Researcher: The target is a YCII-related domain-containing protein from Sphingomonas sp. Leaf343, possibly just one domain of it.

Target sequence: MDTYRNRTSGNIMKSYFCKYIPPRPDFFATMTPVETNVMSDRDAWQTTLLNHGLIAAHGSVDDADGRYDVVIYTVATYDDVRDVTAEDPLIRSGIGSYQIFDMPVLRTL

Starting minibinder, 85 residues: MSKLTEKIKKLREKNVKLDDKQIIESAKKMVKELTKDTGILTKKMPALIFKRFVIEFLAKNADDLSDDEIVERASKAADEYEKFQ

Folding the sequences together gives this model.
Amino acid sequence: MDTYRNRTSGNIMKSYFCKYIPPRPDFFATMTPVETNVMSDRDAWQTTLLNHGLIAAHGSVDDADGRYDVVIYTVATYDDVRDVTAEDPLIRSGIGSYQIFDMPVLRTL
Amino acid sequence: MSKLTEKIKKLREKNVKLDDKQIIESAKKMVKELTKDTGILTKKMPALIFKRFVIEFLAKNADDLSDDEIVERASKAADEYEKFQ
């Protein structure tokens, strides 16, 4: 007997909670012209991914040890989120790093 | 719902008789168009956007495939997209 499911891509896509850690605690306040240009490319890149559903949400977090970014990527596999974070213009330019965490449950409106 | 999926739904509404091949080829063209002016410098990101579309399409239309089979087919389609775009 075949099992019927009311299936959407949401059951197949996975969420990854990712922290972008800047190269220094005051990075966002002290960006050089080169870093500012890369950030502009990153903004366009992130907007594209948000519009196409590869980013569910993103934003900045102020912390006592320095501001960092959070990005929730929605992709099918861990290999996919590794590939996406490697393509971040900041990462391609050698600026900062990512920490990638499984996010088993993501609920949104 | 991604922008790509919404655009495909609009095309399908206009063209009631589009078959699955035509829909997939239209998705490939739309991904290329939607990503050309965004600062994306490699074919990896357009391929991942396309992979998401293929997963959405198969999830809605391919009752006989498991979730793992859908991911596998979408991965293969995205790999081919990346190689030939």
């Amino acid at each position: 007997m075949d099992t019927y499911r009311n299936r959407t891509s949401g059951n197949i896509m996975k969420s990854y909670f990712c922290k972008y850690i800047p190269p220094r605690p005051d990075f966002f306040a002290t960006m050089t012209p080169v870093e500012t240009n890369v950030m502009s490319d990153r903004d366009a890149w992130q907007t594209t991914l948000l519009n196409h559903g590869l980013i569910a949400a993103h934003g900045s977090v102020d912390d006592a040890d320095g501001r960092y970014d959070v990005v929730i990527y929605t992709v099918a596999t861990y290999d996919d989120v590794r590939d996406v974070t490697a393509e971040d213009p900041l990462i391609r330019s050698g600026i900062g790093s990512y920490q990638i965490f499984d996010m088993p449950v993501l609920r949104t409106l | 719902m991604s922008k790509l999926t919404e655009k495909i739904k609009k095309l399908r509404e206009k063209n009631v008789k589009l078959d699955d091949k035509q829909i997939i080829e239209s998705a490939k063209k739309m991904v290329k168009e939607l990503t050309k002016d965004t600062g994306i410098l490699t074919k990896k990101m357009p391929a991942l956007i396309f992979k998401r579309f293929v997963i959405e399409f198969l999830a809605k239309n391919a009752d006989d495939l498991s979730d793992d089979e859908i991911v596998e087919r979408a991965s293969k389609a995205a790999d081919e997209y990346e190689k030939f775009q």

Where is the site?

Modeller: It spans the target's helices around Trp45, His52 and Glu87, plus a stretch from Arg7 to Met13. All structures and binding changes here are computed predictions, not observations. Each variant mutates the incumbent, the best binder so far, and replaces it only by beating it.

Researcher: The binder's loop residue Ala62 hydrogen-bonds through its backbone to target Arg7. Does Ala62→Trp make binding less effective?

Modeller: Yes, less effective, as predicted. Trp62 finds no steady partner, and binder Asp67 loses its salt bridge to Arg7. The bulky ring may unsettle this loop.

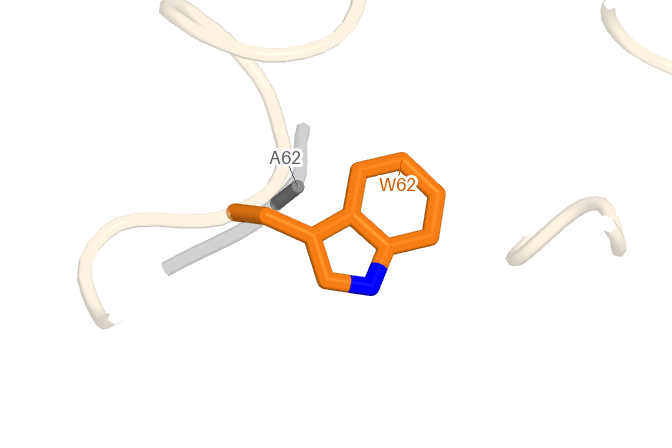
Ala62→Trp, with no target residue near enough to draw; close-ups show old side chains gray, new ones orange and target residues blue. Dashes in these pictures mark polar contacts in a single prediction; the description keeps to bonds found in a majority of the models.

Researcher: Met45, in helix 3, rests against target Trp45, Leu49, Val84 and Glu87, while Asp63 grazes Arg7. Is Met45→Ala/Asp63→Pro worse than the incumbent?

Modeller: No, it's predicted to be better, and both mutations carry forward. Ala45's backbone hydrogen-bonds to Glu87, and binder Leu41, Thr42 and Leu48 gain contacts. Pro63 still only grazes Arg7. A smaller side chain may let the helix settle closer, while proline may stiffen its loop.

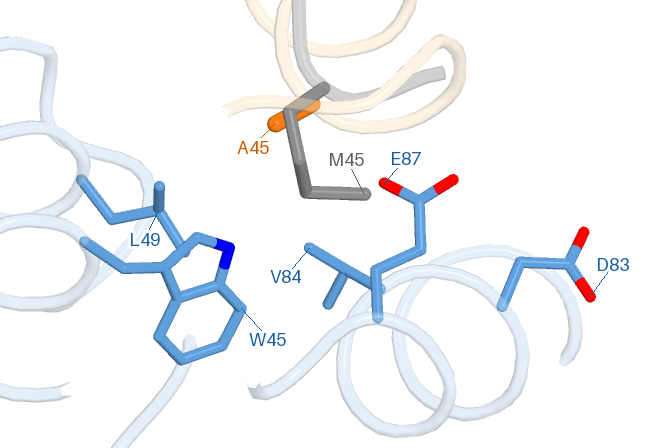
Met45→Ala with target Trp45, Leu49, Val84 and Glu87.

Researcher: Ile55 nestles against target Ser9, Ile12 and Met13, and Leu65's backbone bonds to Arg7. How does binding shift with Ile55→Leu/Leu65→Met?

Modeller: The prediction shifts downward. Met65 keeps the backbone bond, but Leu55 only brushes the target, and binder Arg52 loses a hydrogen bond to target Thr74. Isoleucine's branching may fit better, though neither mutation is isolated.

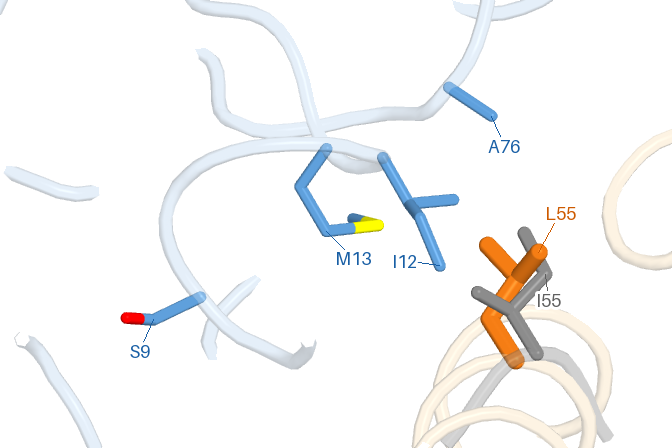
Ile55→Leu with target Ser9, Ile12, Met13 and Ala76.

Researcher: Neither Leu4 nor Thr35 steadily touches the target. How does Leu4→Tyr/Thr35→Val stack up?

Modeller: Ahead in predicted binding, so it becomes the incumbent. Tyr4 lies against target His52 and hydrogen-bonds to it, while Val35 makes no steady contact. Binder Lys3 now engages target Asn51, and binder Lys43's backbone bonds to Glu87. Tyrosine plausibly recruits helix 1 into the interface, but valine may contribute too.

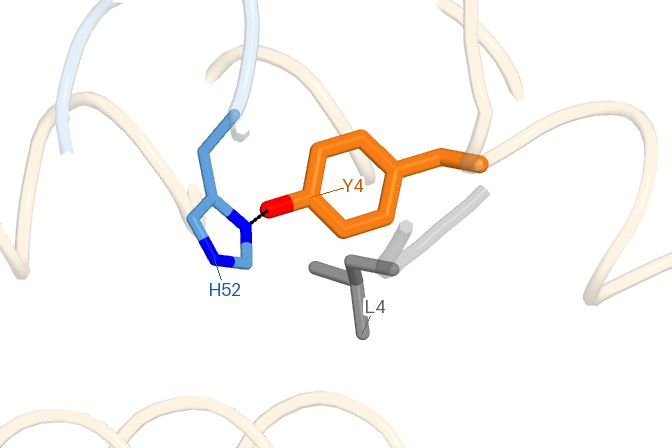
Leu4→Tyr with target His52, the old binder laid onto the new pose.

Researcher: Val31, in helix 2, has no steady target contact. Does Val31→Ala damage the interface?

Modeller: Yes, predicted binding suffers. Ala31 has none either, but nearby contacts rearrange: binder Ile40 leaves target Trp45 and Leu41 reaches it. Valine may brace the binder's own fold.

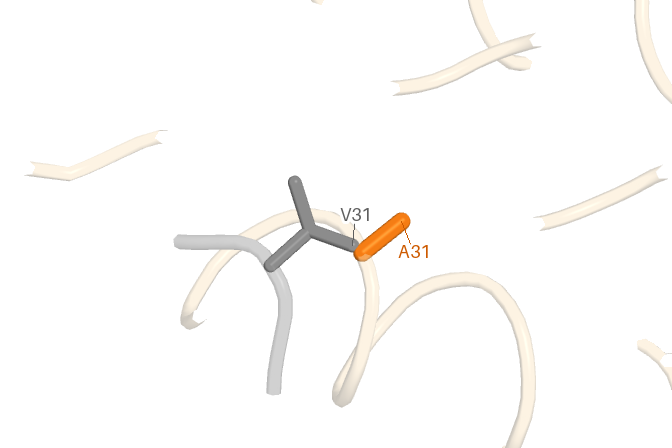
Val31→Ala, the old binder laid onto the new pose.

Researcher: Lys60, in helix 3, also lacks a steady partner. Does Lys60→Ile render the binder less effective?

Modeller: Yes, in the model. Ile60 gains no steady contact, and the bond from binder Lys43 to target Glu87 disappears. The contacts offer no clear cause.

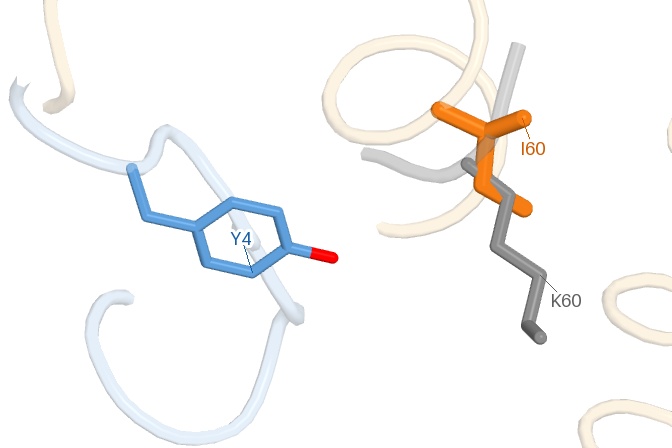
Lys60→Ile with the target's Tyr4.

Researcher: Thr42 hydrogen-bonds to target Glu87. Is Thr42→Ser/Lys60→Ile worse than the incumbent?

Modeller: Yes, it's predicted to be worse. Ser42 touches Glu87 without that bond, perhaps because its hydroxyl is less constrained. But Lys60→Ile loses alone, so serine's share is uncertain.

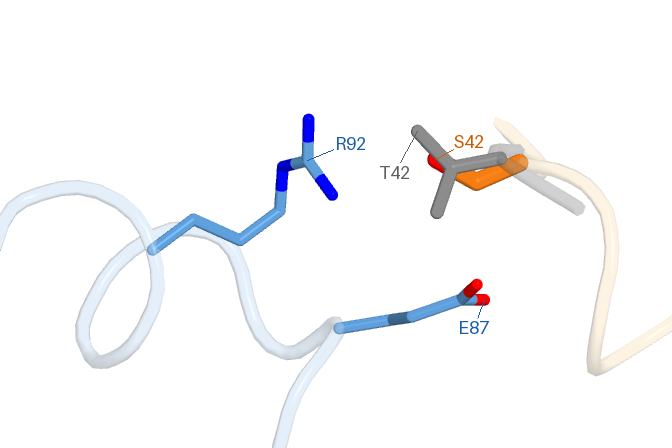
Thr42→Ser with target Glu87 and Arg92.

Researcher: Ser2 and Phe53 make no steady target contacts. Which way does Ser2→Asn/Phe53→His move binding?

Modeller: Downward, computationally. Neither replacement engages the target, while the binder's Lys3 and Lys43 lose their bonds to it. Any effect is probably indirect.

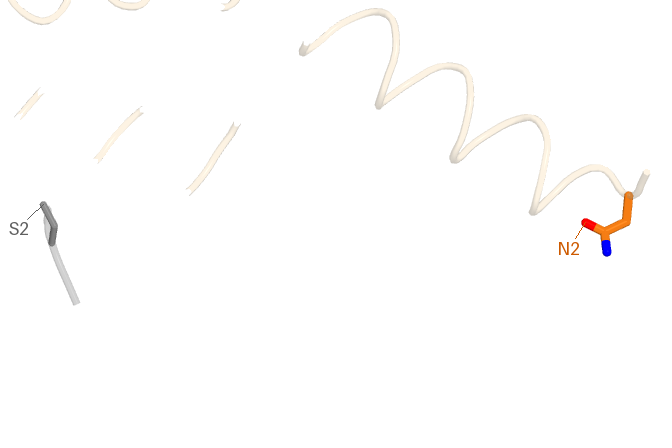
Ser2→Asn, the old binder laid onto the new pose.

Researcher: Ile40 leans on target Ala44 and Trp45. Asp67 touches target Ile12 and forms a salt bridge with Arg7. How does Ile40→Met/Asp67→Ala compare?

Modeller: It's predicted to fall far behind. Met40 merely skims target Thr48, Ala67 skims Ile12, and the salt bridge is gone. Loosening two separate patches probably explains the large drop.

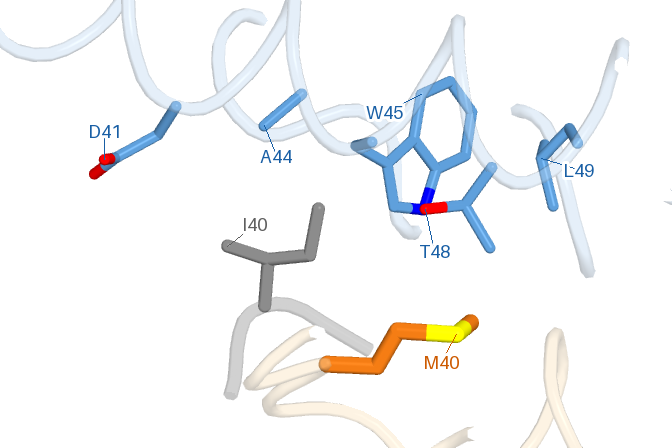
Ile40→Met with target Asp41, Ala44, Trp45, Thr48 and Leu49.

Researcher: Does Ser2→Asn alone, at a position without steady contacts, damage the interface?

Modeller: No, predicted binding holds about level, and the incumbent stays. Asn2 finds no partner. Binder Lys3 lets go of target Asn51, suggesting that contact is dispensable.

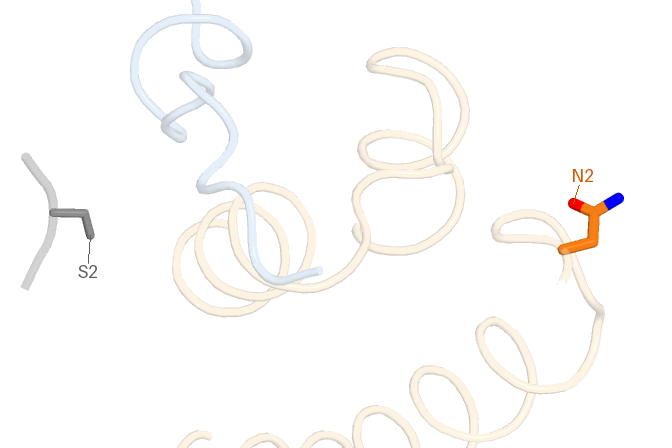
Ser2→Asn, the old binder laid onto the new pose, with no target residue drawn.

Researcher: And does Phe53→His alone, also without steady contacts beforehand, make the binder less effective?

Modeller: Yes, by the prediction, so it likely explains the pair's loss. His53 doesn't engage the target. Phenylalanine may support helix 3 within the binder better than a smaller, polar ring does.

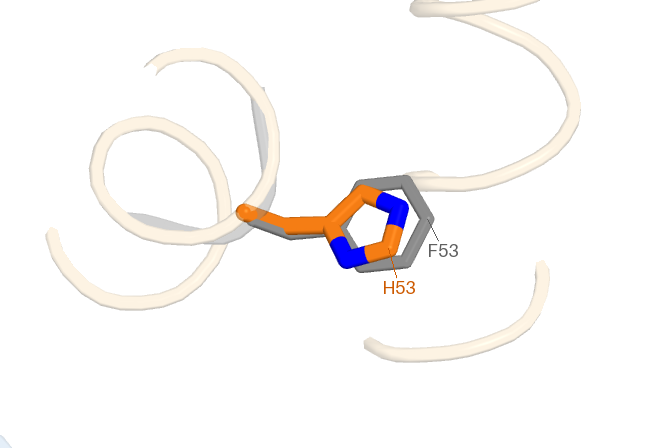
Phe53→His, with no target residue near enough to draw.

Researcher: Ile55 touches target Ile12 and Met13, and Asp67 pairs with Arg7. Is Ile55→Lys/Asp67→His worse than the incumbent?

Modeller: Yes, far worse in the model, which can't place the binder reliably, so the new contacts are unknown. Putting a charge against greasy residues and removing arginine's acidic partner could both hurt.

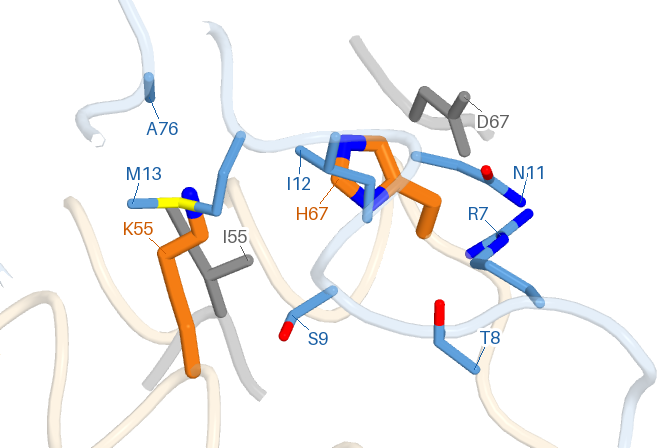
Ile55→Lys/Asp67→His laid onto the earlier pose, with target Arg7, Ile12 and Met13.

Researcher: Ile40 contacts target Ala44 and Trp45, and Thr42 bonds to Glu87. How does binding shift with Ile40→Tyr/Thr42→Met?

Modeller: It's predicted to drop. Tyr40 keeps only Ala44. Met42 touches target Glu87 and Arg92 but has no hydroxyl for the hydrogen bond. The added bulk apparently doesn't repay those losses.

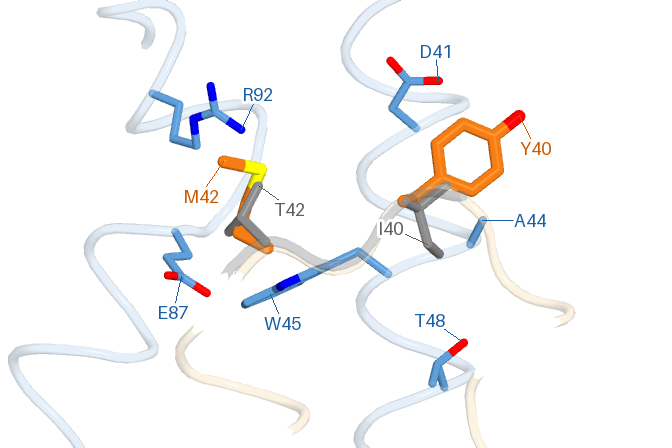
Ile40→Tyr/Thr42→Met with target Ala44, Trp45, Glu87 and Arg92.

Researcher: Pro63 now sits against target Arg5. How does the reversion Pro63→Asp stack up?

Modeller: Behind, in the prediction. Asp63 only brushes target Arg7, despite their opposite charges. This isolates a benefit of proline, perhaps from its ring's contact or its rigidity.

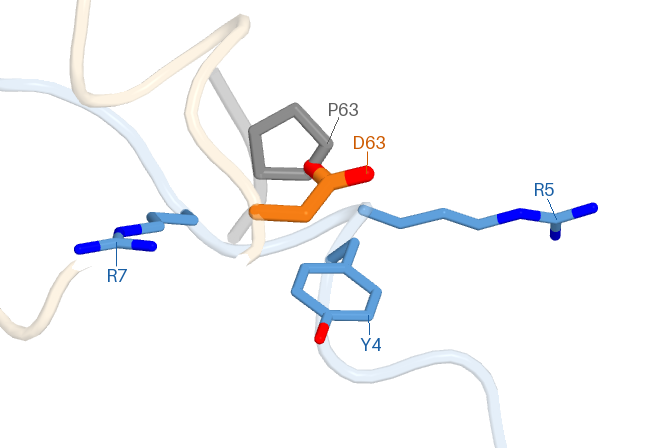
Pro63→Asp with the target's Tyr4, Arg5 and Arg7.

Researcher: Tyr4 bonds to target His52, and Ala45's backbone to Glu87. Does Tyr4→Lys/Ala45→Leu harm the interface?

Modeller: Yes, predicted binding suffers greatly. Lys4 has no steady partner, and Leu45 reaches target Leu49 but loses the Glu87 bond, as does binder Lys43. Bulk at 45 may hold the helix away, though losing tyrosine could matter as much.

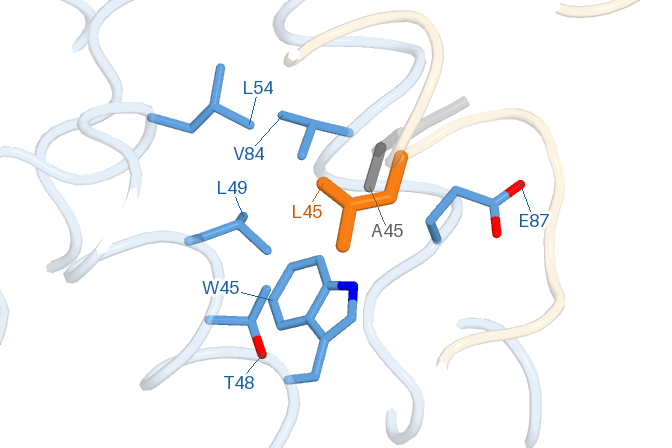
Ala45→Leu with target Trp45, Leu49, Val84 and Glu87.

Researcher: Gln22, in helix 2, has no steady target contact. Does Gln22→Glu make the binder less effective?

Modeller: No, it's predicted to be more effective, and becomes the incumbent. Glu22 has no steady contact either, so the interface doesn't explain the gain. Negative charge near a helix's start can stabilize it, which may apply here.

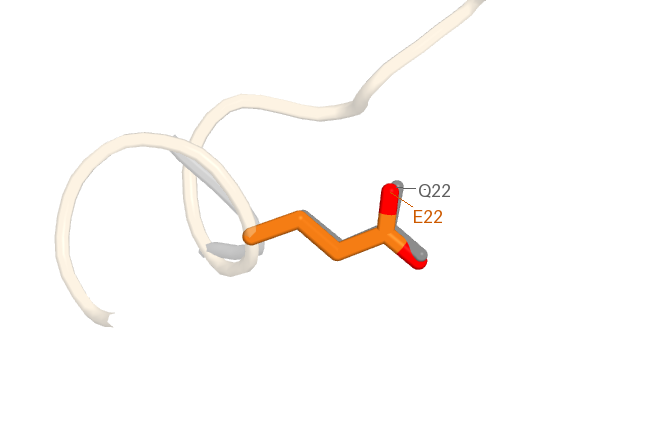
Gln22→Glu, with no target residue near enough to draw.

Researcher: Lys43's backbone bonds to target Glu87, and Ala62 grazes Arg7. Is Lys43→Glu/Ala62→Gly worse than the incumbent?

Modeller: Yes, worse as modelled. Glu43 keeps the bond, but binder Lys44 loses its salt bridge to target Asp83, and Gly62 makes no steady contact. The acidic patch may repel glutamate, or glycine may loosen the loop.

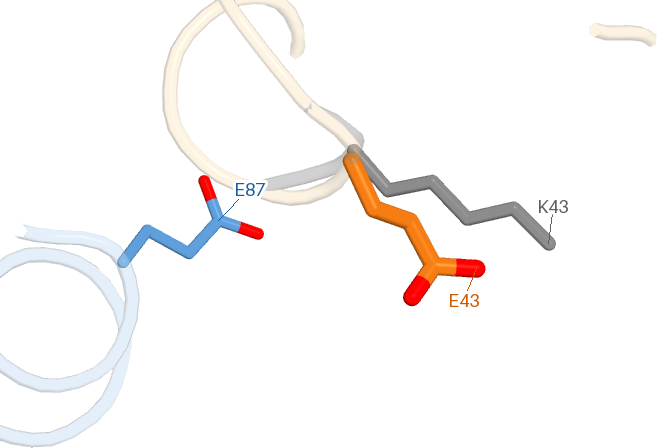
Lys43→Glu with target Glu87.

Researcher: Ile40 lies against target Asp41, Ala44 and Trp45, and Ile49 against His52 and Leu54. What shift comes with Ile40→Arg/Ile49→Met?

Modeller: A large predicted fall. Met49 keeps both partners, whereas Arg40 holds none, even with an aspartate nearby. Lost hydrophobic contact at 40 is the likelier cause, though it isn't isolated.

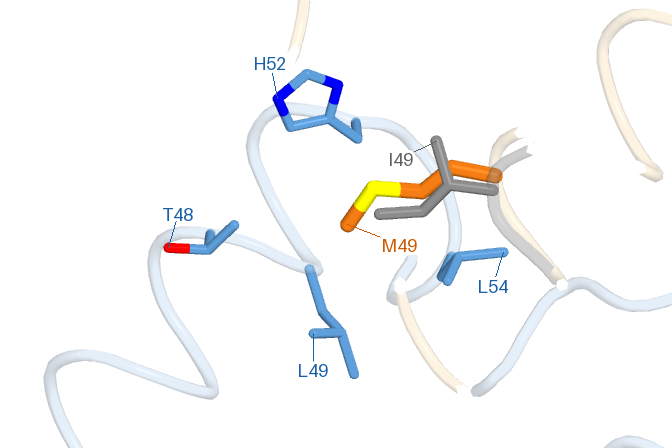
Ile49→Met with target Thr48, Leu49, His52 and Leu54.

Researcher: Leu34 spans target Thr48 and His52. How does Leu34→Thr compare?

Modeller: It trails in predicted binding. Thr34 retains only His52, and although binder Thr38 picks up Thr48, the shorter, polar side chain probably covers this surface less well.

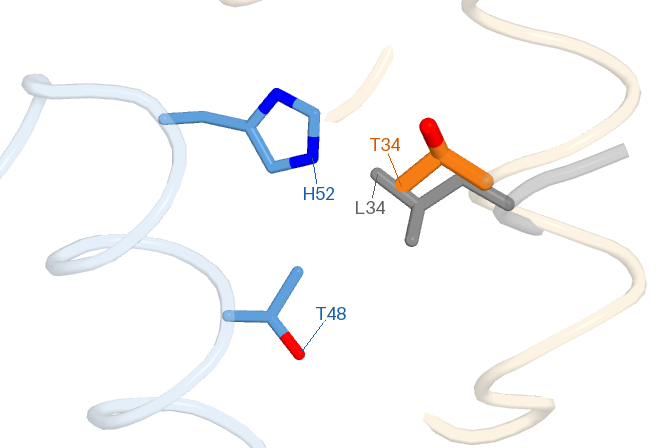
Leu34→Thr with target Thr48 and His52.

Researcher: Which design comes out best overall?

Modeller: The one carrying Leu4→Tyr/Gln22→Glu/Thr35→Val/Met45→Ala/Asp63→Pro. It's predicted to bind far better than the start, with a confidently modelled interface.

Its sequence: MSKYTEKIKKLREKNVKLDDKEIIESAKKMVKELVKDTGILTKKAPALIFKRFVIEFLAKNAPDLSDDEIVERASKAADEYEKFQ

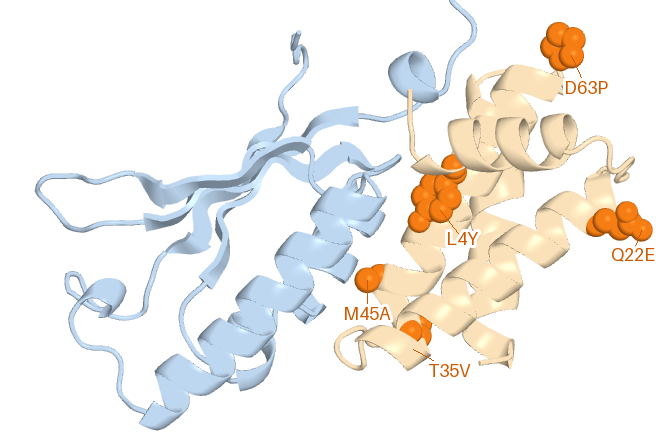
The final complex, target pale blue and binder pale orange, with side chains that differ from the start as orange spheres.

Researcher: What does this target want from a binder?

Modeller: The predictions favor branched hydrophobic side chains at the contact patches: Ile40 on target Trp45, Leu34 on Thr48 and His52, and Ile55 on Ile12 and Met13. Binder Tyr4 adds an aromatic contact at His52. Around target Glu87, they favor Thr42's hydroxyl and a small residue at 45, with the binder's backbone supplying hydrogen bonds.

Binder Lys44 and Lys51 pair with target Asp83 and Asp80, Leu48 covers Leu54, and Arg52 bonds to the target's backbone, though none of these is varied. Asp67 looks worth keeping, even though its salt bridge is absent from the final model. Much of this evidence comes from paired mutations.

Single mutations support Pro63, and also Glu22, Val31, Phe53 and Lys60, which lack steady target contacts. The predictions argue against charge at 40 or 55, bulk at 45 or 62, and assuming that a residue without target contacts is free to change.